Interviewer: The target is the acyl-coenzyme A thioesterase THEM4 from Acidobacteriota: MSNGPSPATAAAGAPPPCRFASIPAMALRPFPSYPGCPVCGDPAVNPASLGVGWAWDADRGAAVGRFTPGPLHAGYAGVVHGGLISSLLDECLAWACAVRMRAYCMTGQLDVRFTAPARIGEVIDVSGWSVSSWGRYVRAAGEARSPRRELLASATATFVALPPARSAELHAALCLRPGDLDVLRG

The starting minibinder is: GEEEAEERAMEEFRRFLAELEERIRELERELRDDPGDEELRKRLRNAREFARALKELGKSRYFRELIAQ

The predicted pose of the binder on its target:
Amino acid sequence: MSNGPSPATAAAGAPPPCRFASIPAMALRPFPSYPGCPVCGDPAVNPASLGVGWAWDADRGAAVGRFTPGPLHAGYAGVVHGGLISSLLDECLAWACAVRMRAYCMTGQLDVRFTAPARIGEVIDVSGWSVSSWGRYVRAAGEARSPRRELLASATATFVALPPARSAELHAALCLRPGDLDVLRG
Amino acid sequence: GEEEAEERAMEEFRRFLAELEERIRELERELRDDPGDEELRKRLRNAREFARALKELGKSRYFRELIAQ
């Protein structure tokens, strides 16, 4: 229940050939934030939050977000802690599943493979998409990339869509702003 | 109670898994009739991965409690 999605800070208007730069700013719909979330919560209120904003990129069919790690996010030797990368992927994929299912989804299983070190001070571009669904179960995949487009990590996951009453409870806890994507309405 | 709700949720889960496994068999038959169909091959691969993931999740107490909610 604490793994709610976060608001978008997607880089609208980024230059080509960046995936964000090749789409109009209005193609990105921000997701709302959950104040208690350690990923998308407002750092001014929750200093433990990473402060990531998430957005839906309808042209790609993907949830997207950006995070620039600071010194407090390091594991060893200026390399971002793998657990933080995993939390970014988990929430990103959760939003992609929520769009597909029109329901909030809980992580059942997350597999992350780390392929290159993520460096303090370098933007991490995170994207996630649903692959398939069967009943209330949904598979998702995603990736984290460096500014040079190197694959830092990839993930696959299985999520479980919550029933309508539980989704409504989580929805009521979100900070939904004008223009934010309401996944329960579509 | 709680034990009864988990049993009902697991029965539903097993039915969904059985339906997915039947869908896999259908895709296998379709692909045999058209072996060059890359879209069918992709769908079959995805369905098999899905079924494998669900089978493993079904062993987890966390998952059983989650779907009973």

Where does it sit?

Designer: Its three helices cover target strands carrying Met106 to Gln109, Val131 to Trp134, Tyr137, Arg139, Thr158 and Val160, plus nearby loops and Arg166. Residues numbered above 100 are always the target's. Every structure and verdict on binding here is computed rather than measured.

Interviewer: What comes of swapping F16Y and E19Q in the binder's first helix, with I67L in its third?

Designer: The set is computed to be unfavorable. Tyr16 keeps phenylalanine's contacts with Trp134 and Gly135 and adds Tyr137, while Gln19 and Leu67 retain their predecessors' partners. These contacts don't explain the loss.

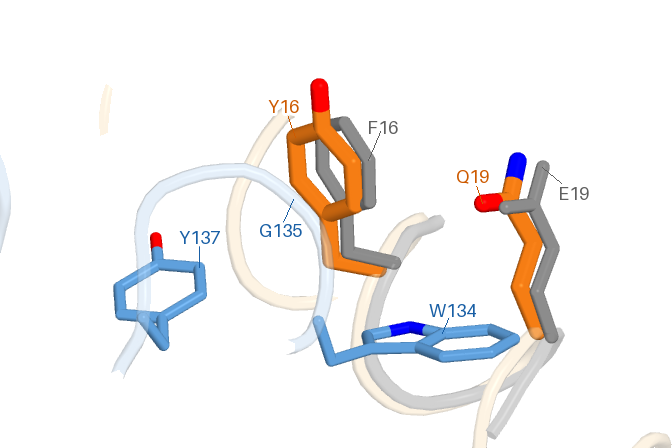
F16Y and E19Q beside Trp134, Gly135 and Tyr137, with old side chains gray, new ones orange and target residues blue. Only one of the repeated predictions is pictured each time, with dashes for its possible hydrogen bonds; some don't hold up in repeat predictions, and the text doesn't count them.

Interviewer: How about F16M, L20A, A53E and L54Q?

Designer: They are computed to be strongly unfavorable. Met16 loses the backbone hydrogen bond to Trp134, and Ala20 falls short of that ring. Glu53 forms a salt bridge with Arg139 but sits near negatively charged Asp111. Gln54 leaves Tyr137 for a hydrogen bond to Thr158. The new polar contacts may not repay the lost nonpolar ones.

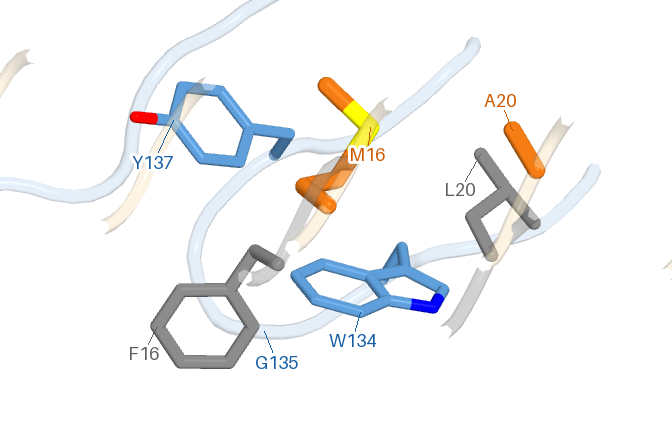
F16M and L20A near Trp134, Gly135 and Tyr137.

Interviewer: And F50L, in the second helix?

Designer: That swap is computed to be favorable, making this the current lead. Phenylalanine touches Ser132, Ser133, Trp134, Tyr137, Val138 and Arg139; leucine keeps only Trp134, Tyr137 and Arg139. Asn46 now reaches Ser132, though Phe16 loses its hydrogen bond. Perhaps the smaller side chain lets the helix settle more comfortably.

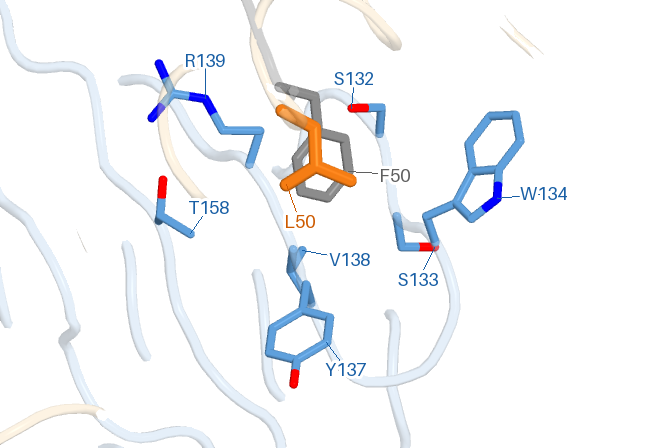
F50L amid Ser132, Trp134, Tyr137 and Arg139.

Interviewer: What about L20Q, L50F and L54H?

Designer: This design is computed to be highly unfavorable. Gln20 still meets Trp134, Phe50 regains its wider contacts, and His54 touches Thr158 as well as Tyr137. Undoing F50L probably hurts, as may placing polar groups against aromatic rings.

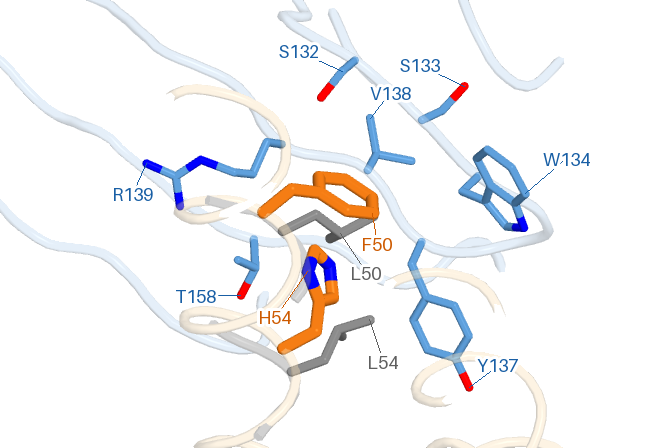
L50F and L54H near Trp134, Tyr137 and Thr158.

Interviewer: Suppose we take A47G, E49N, L54R and I67F.

Designer: The combination is computed to be very unfavorable. The binder can't be placed reliably, so its new contacts are unknown. In the current lead, Leu54 and Ile67 both lean on Tyr137, Glu49 grazes Arg139, and Ala47 has no lasting partner. Charge at 54, bulk at 67 or a helix-loosening glycine could each contribute.

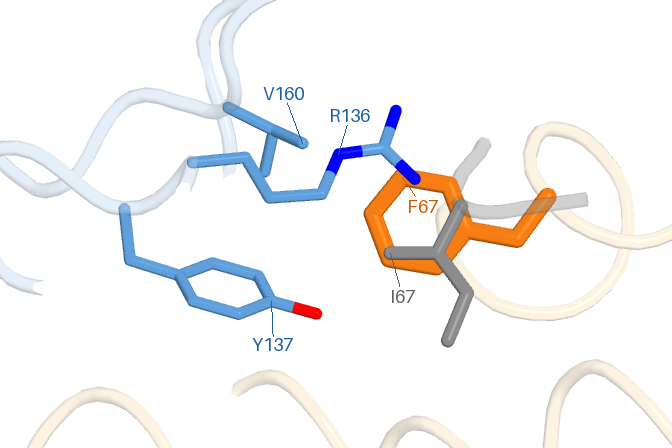
I67F laid onto the earlier design's pose, beside Arg136, Tyr137 and Val160.

Interviewer: How do F13L, F16Y and L20F fare?

Designer: Together they are computed to be unfavorable. Leu13 stays against Tyr137, and Phe20 against Trp134. Tyr16 gains a backbone hydrogen bond to Trp134 but stops packing against it, and Phe63 loses Val160. No single cause stands out.

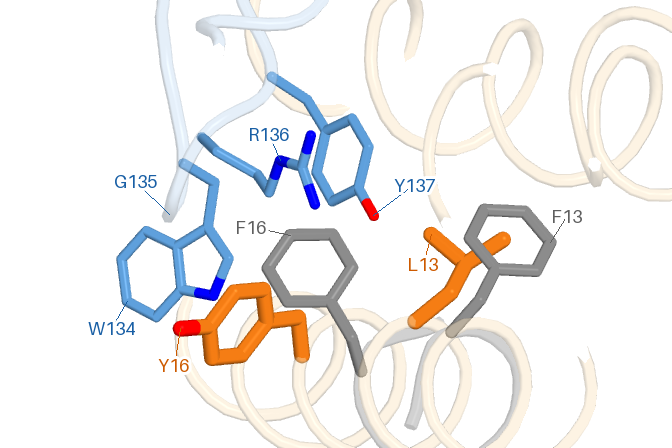
F13L and F16Y near Trp134, Gly135 and Tyr137.

Interviewer: And N46D, A53S and Q69L?

Designer: This trio is computed to be favorable and becomes the current lead. Asp46 keeps asparagine's contact with Ser132. Where alanine only brushes the target, Ser53 hydrogen-bonds to Gln109 and Thr158. At the binder's tip, Leu69 turns a glancing contact into packing against Leu162 and Arg166. Both gains suit their surroundings chemically, but neither is isolated.

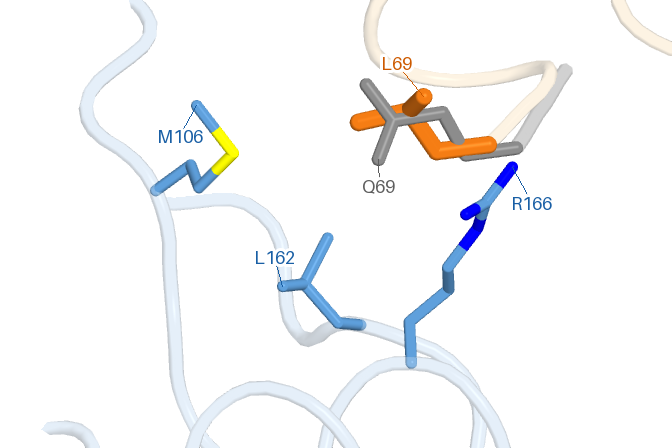
Q69L beside Met106, Leu162 and Arg166.

Interviewer: What does L54M do?

Designer: It is computed to be unfavorable. Methionine touches Tyr137 just as leucine does, but Leu57 loses Gln109, and Asp46 shifts from Ser132 to Val131. A longer, more flexible side chain may seat the helix less well.

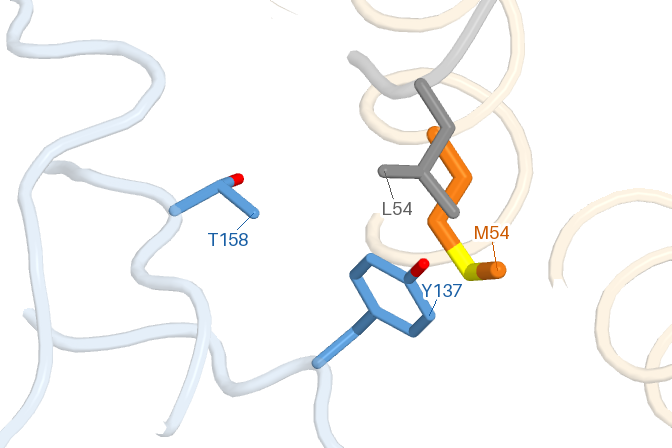
L54M beside Tyr137 and Thr158.

Interviewer: What of F16L, L50K, S53P and L57E?

Designer: That set is computed to be sharply unfavorable. Leu16 keeps both aromatic partners, but Lys50 loses Tyr137 and Arg139. Pro53 gives up serine's hydrogen bonds and probably strains the helix. Glu57 retains leucine's contacts and adds a hydrogen bond to the Gln109 backbone, yet burying its charge is likely costly.

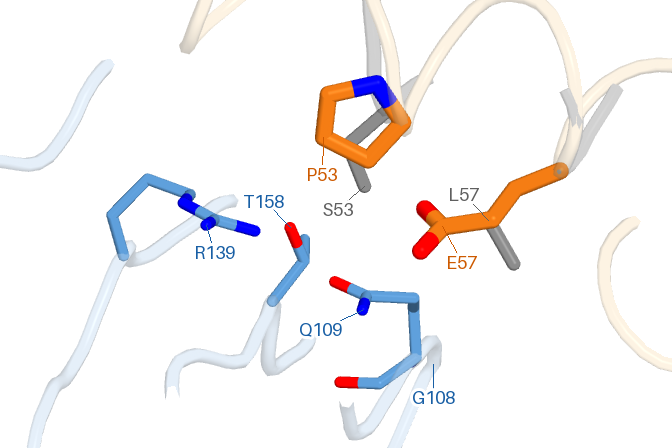
S53P and L57E near Gly108, Gln109, Arg139 and Thr158.

Interviewer: And K42R?

Designer: The swap is computed to be neutral, so the current lead stands. Lysine only skims Val131, and arginine, with the same charge, finds no regular partner.

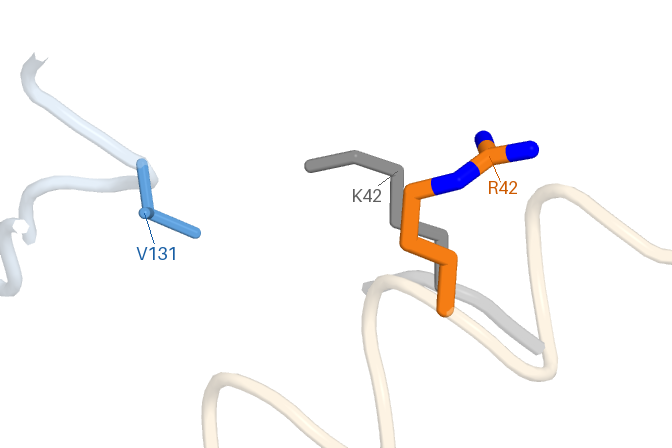
K42R near Val131.

Interviewer: What about R48K?

Designer: It too is computed to be neutral. Neither side chain engages the target consistently, and the positive charge stays.

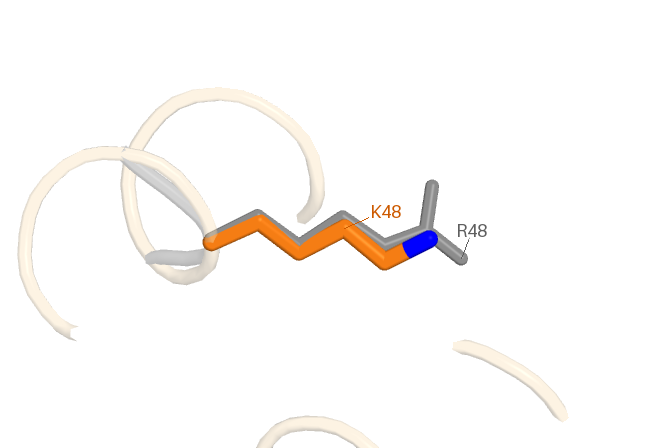
R48K with the old binder laid onto the new pose, and no target residue close enough to draw.

Interviewer: R43E reverses a charge. What happens?

Designer: The effect is computed to be negligible, and the swap isn't kept. Glutamate rests against Trp134, which arginine only grazes, but that contact apparently counts for little.

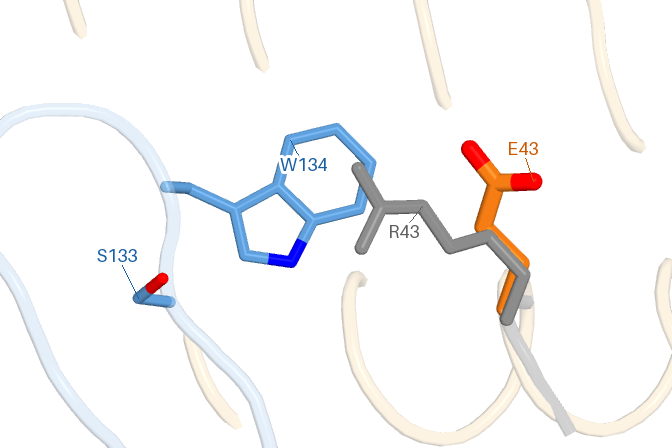
R43E beside Ser133 and Trp134.

Interviewer: And L54H by itself?

Designer: Alone, it is computed to be strongly unfavorable. Histidine keeps Tyr137, adds Val138 and Thr158, and hydrogen-bonds to the Phe159 backbone. However, Leu50 loses Tyr137, and Ser53 loses its bond to Gln109. The polar ring seems to fit worse than leucine and disturb its neighbors.

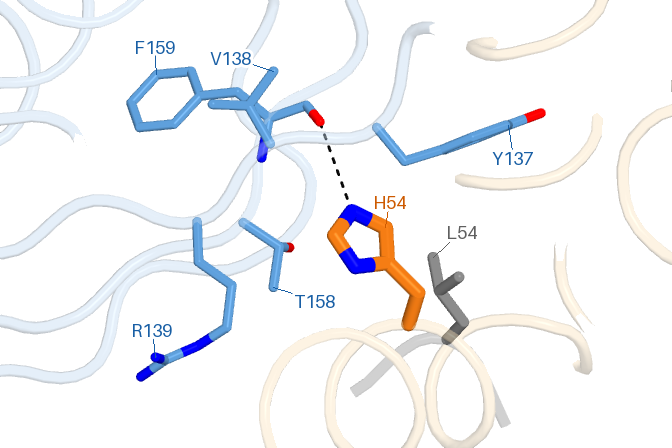
L54H among Tyr137, Val138, Thr158 and Phe159.

Interviewer: How about F13L, L20M, Y62F and F63L?

Designer: The result is computed to be heavily unfavorable. Met20 still meets Trp134, but Leu13 and Leu63 hardly reach Tyr137, which both phenylalanines contact. Phe62 lacks the hydroxyl that bonds to the Thr107 backbone. Any of these losses could matter.

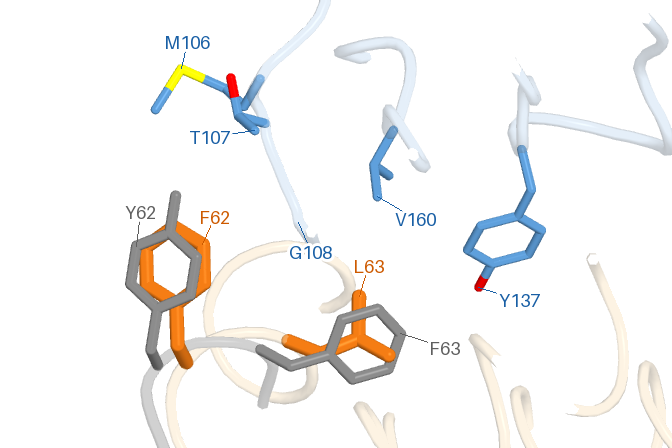
Y62F and F63L near Thr107, Tyr137 and Val160.

Interviewer: And E2Q, F16Q, K42R and R43E?

Designer: These are computed to be favorable, giving a new current lead. Gln16 keeps Tyr137 and trades phenylalanine's packing against Trp134 for a backbone hydrogen bond to it. Gln2, Arg42 and Glu43 make no lasting target contact. Elsewhere, Phe63 and Ile67 reach Val160, while Leu50 loses Tyr137. Since K42R and R43E are each neutral alone, F16Q is a plausible contributor, though it isn't isolated.

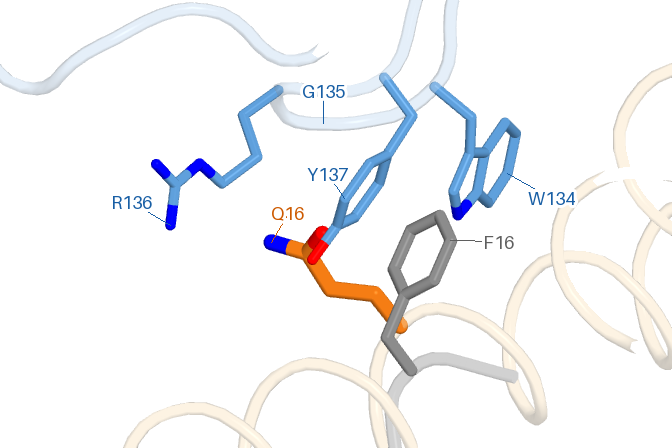
F16Q beside Trp134, Gly135, Arg136 and Tyr137.

Interviewer: What does R42Q bring?

Designer: It is computed to be neutral and isn't carried forward. Neither residue holds on to the target, which fits this position's apparent tolerance.

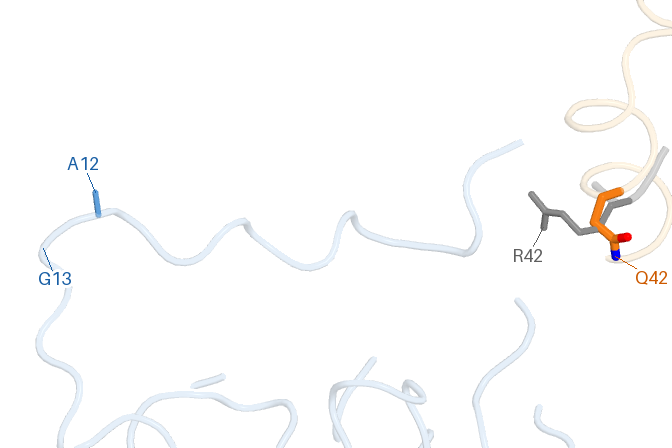
R42Q with the target's Ala12 and Gly13.

Interviewer: Which design is best overall?

Designer: The current lead, with E2Q, F16Q, K42R, R43E, N46D, F50L, A53S and Q69L. It is computed to be far more favorable than the start, with a confidently predicted interface: GQEEAEERAMEEFRRQLAELEERIRELERELRDDPGDEELRRELRDARELARSLKELGKSRYFRELIAL

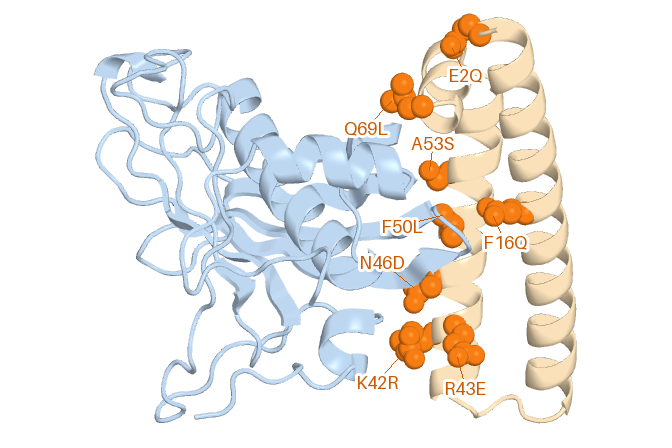
The whole final complex, with the target pale blue, the binder pale orange and side chains that differ from the start as orange spheres.

Interviewer: So what does this target want from a binder?

Designer: The predictions favor mostly nonpolar cover around Trp134, Tyr137 and Val160. The clearest preferences are leucine over phenylalanine at binder position 50, and leucine over methionine or histidine at 54. Less directly, they support Phe13 and Phe63 against Tyr137, Leu20 against Trp134, Leu57 over Gly108 and Thr158, and Leu66, Ile67 and Leu69 along Met106, Val160 and Leu162.

The favored design also places hydrogen bonds precisely: Gln16 with Trp134, small Ser53 with Gln109 and Thr158, and Tyr62 with the Thr107 backbone. Positions 42, 43 and 48 look tolerant. On grouped evidence, the predictions discourage charges at 50, 54 and 57, proline at 53, and shrinking the phenylalanines at 13 and 63. They also warn against chasing extra contacts, since at both 50 and 54 leucine is computed to do better than a ring that touches more of the target.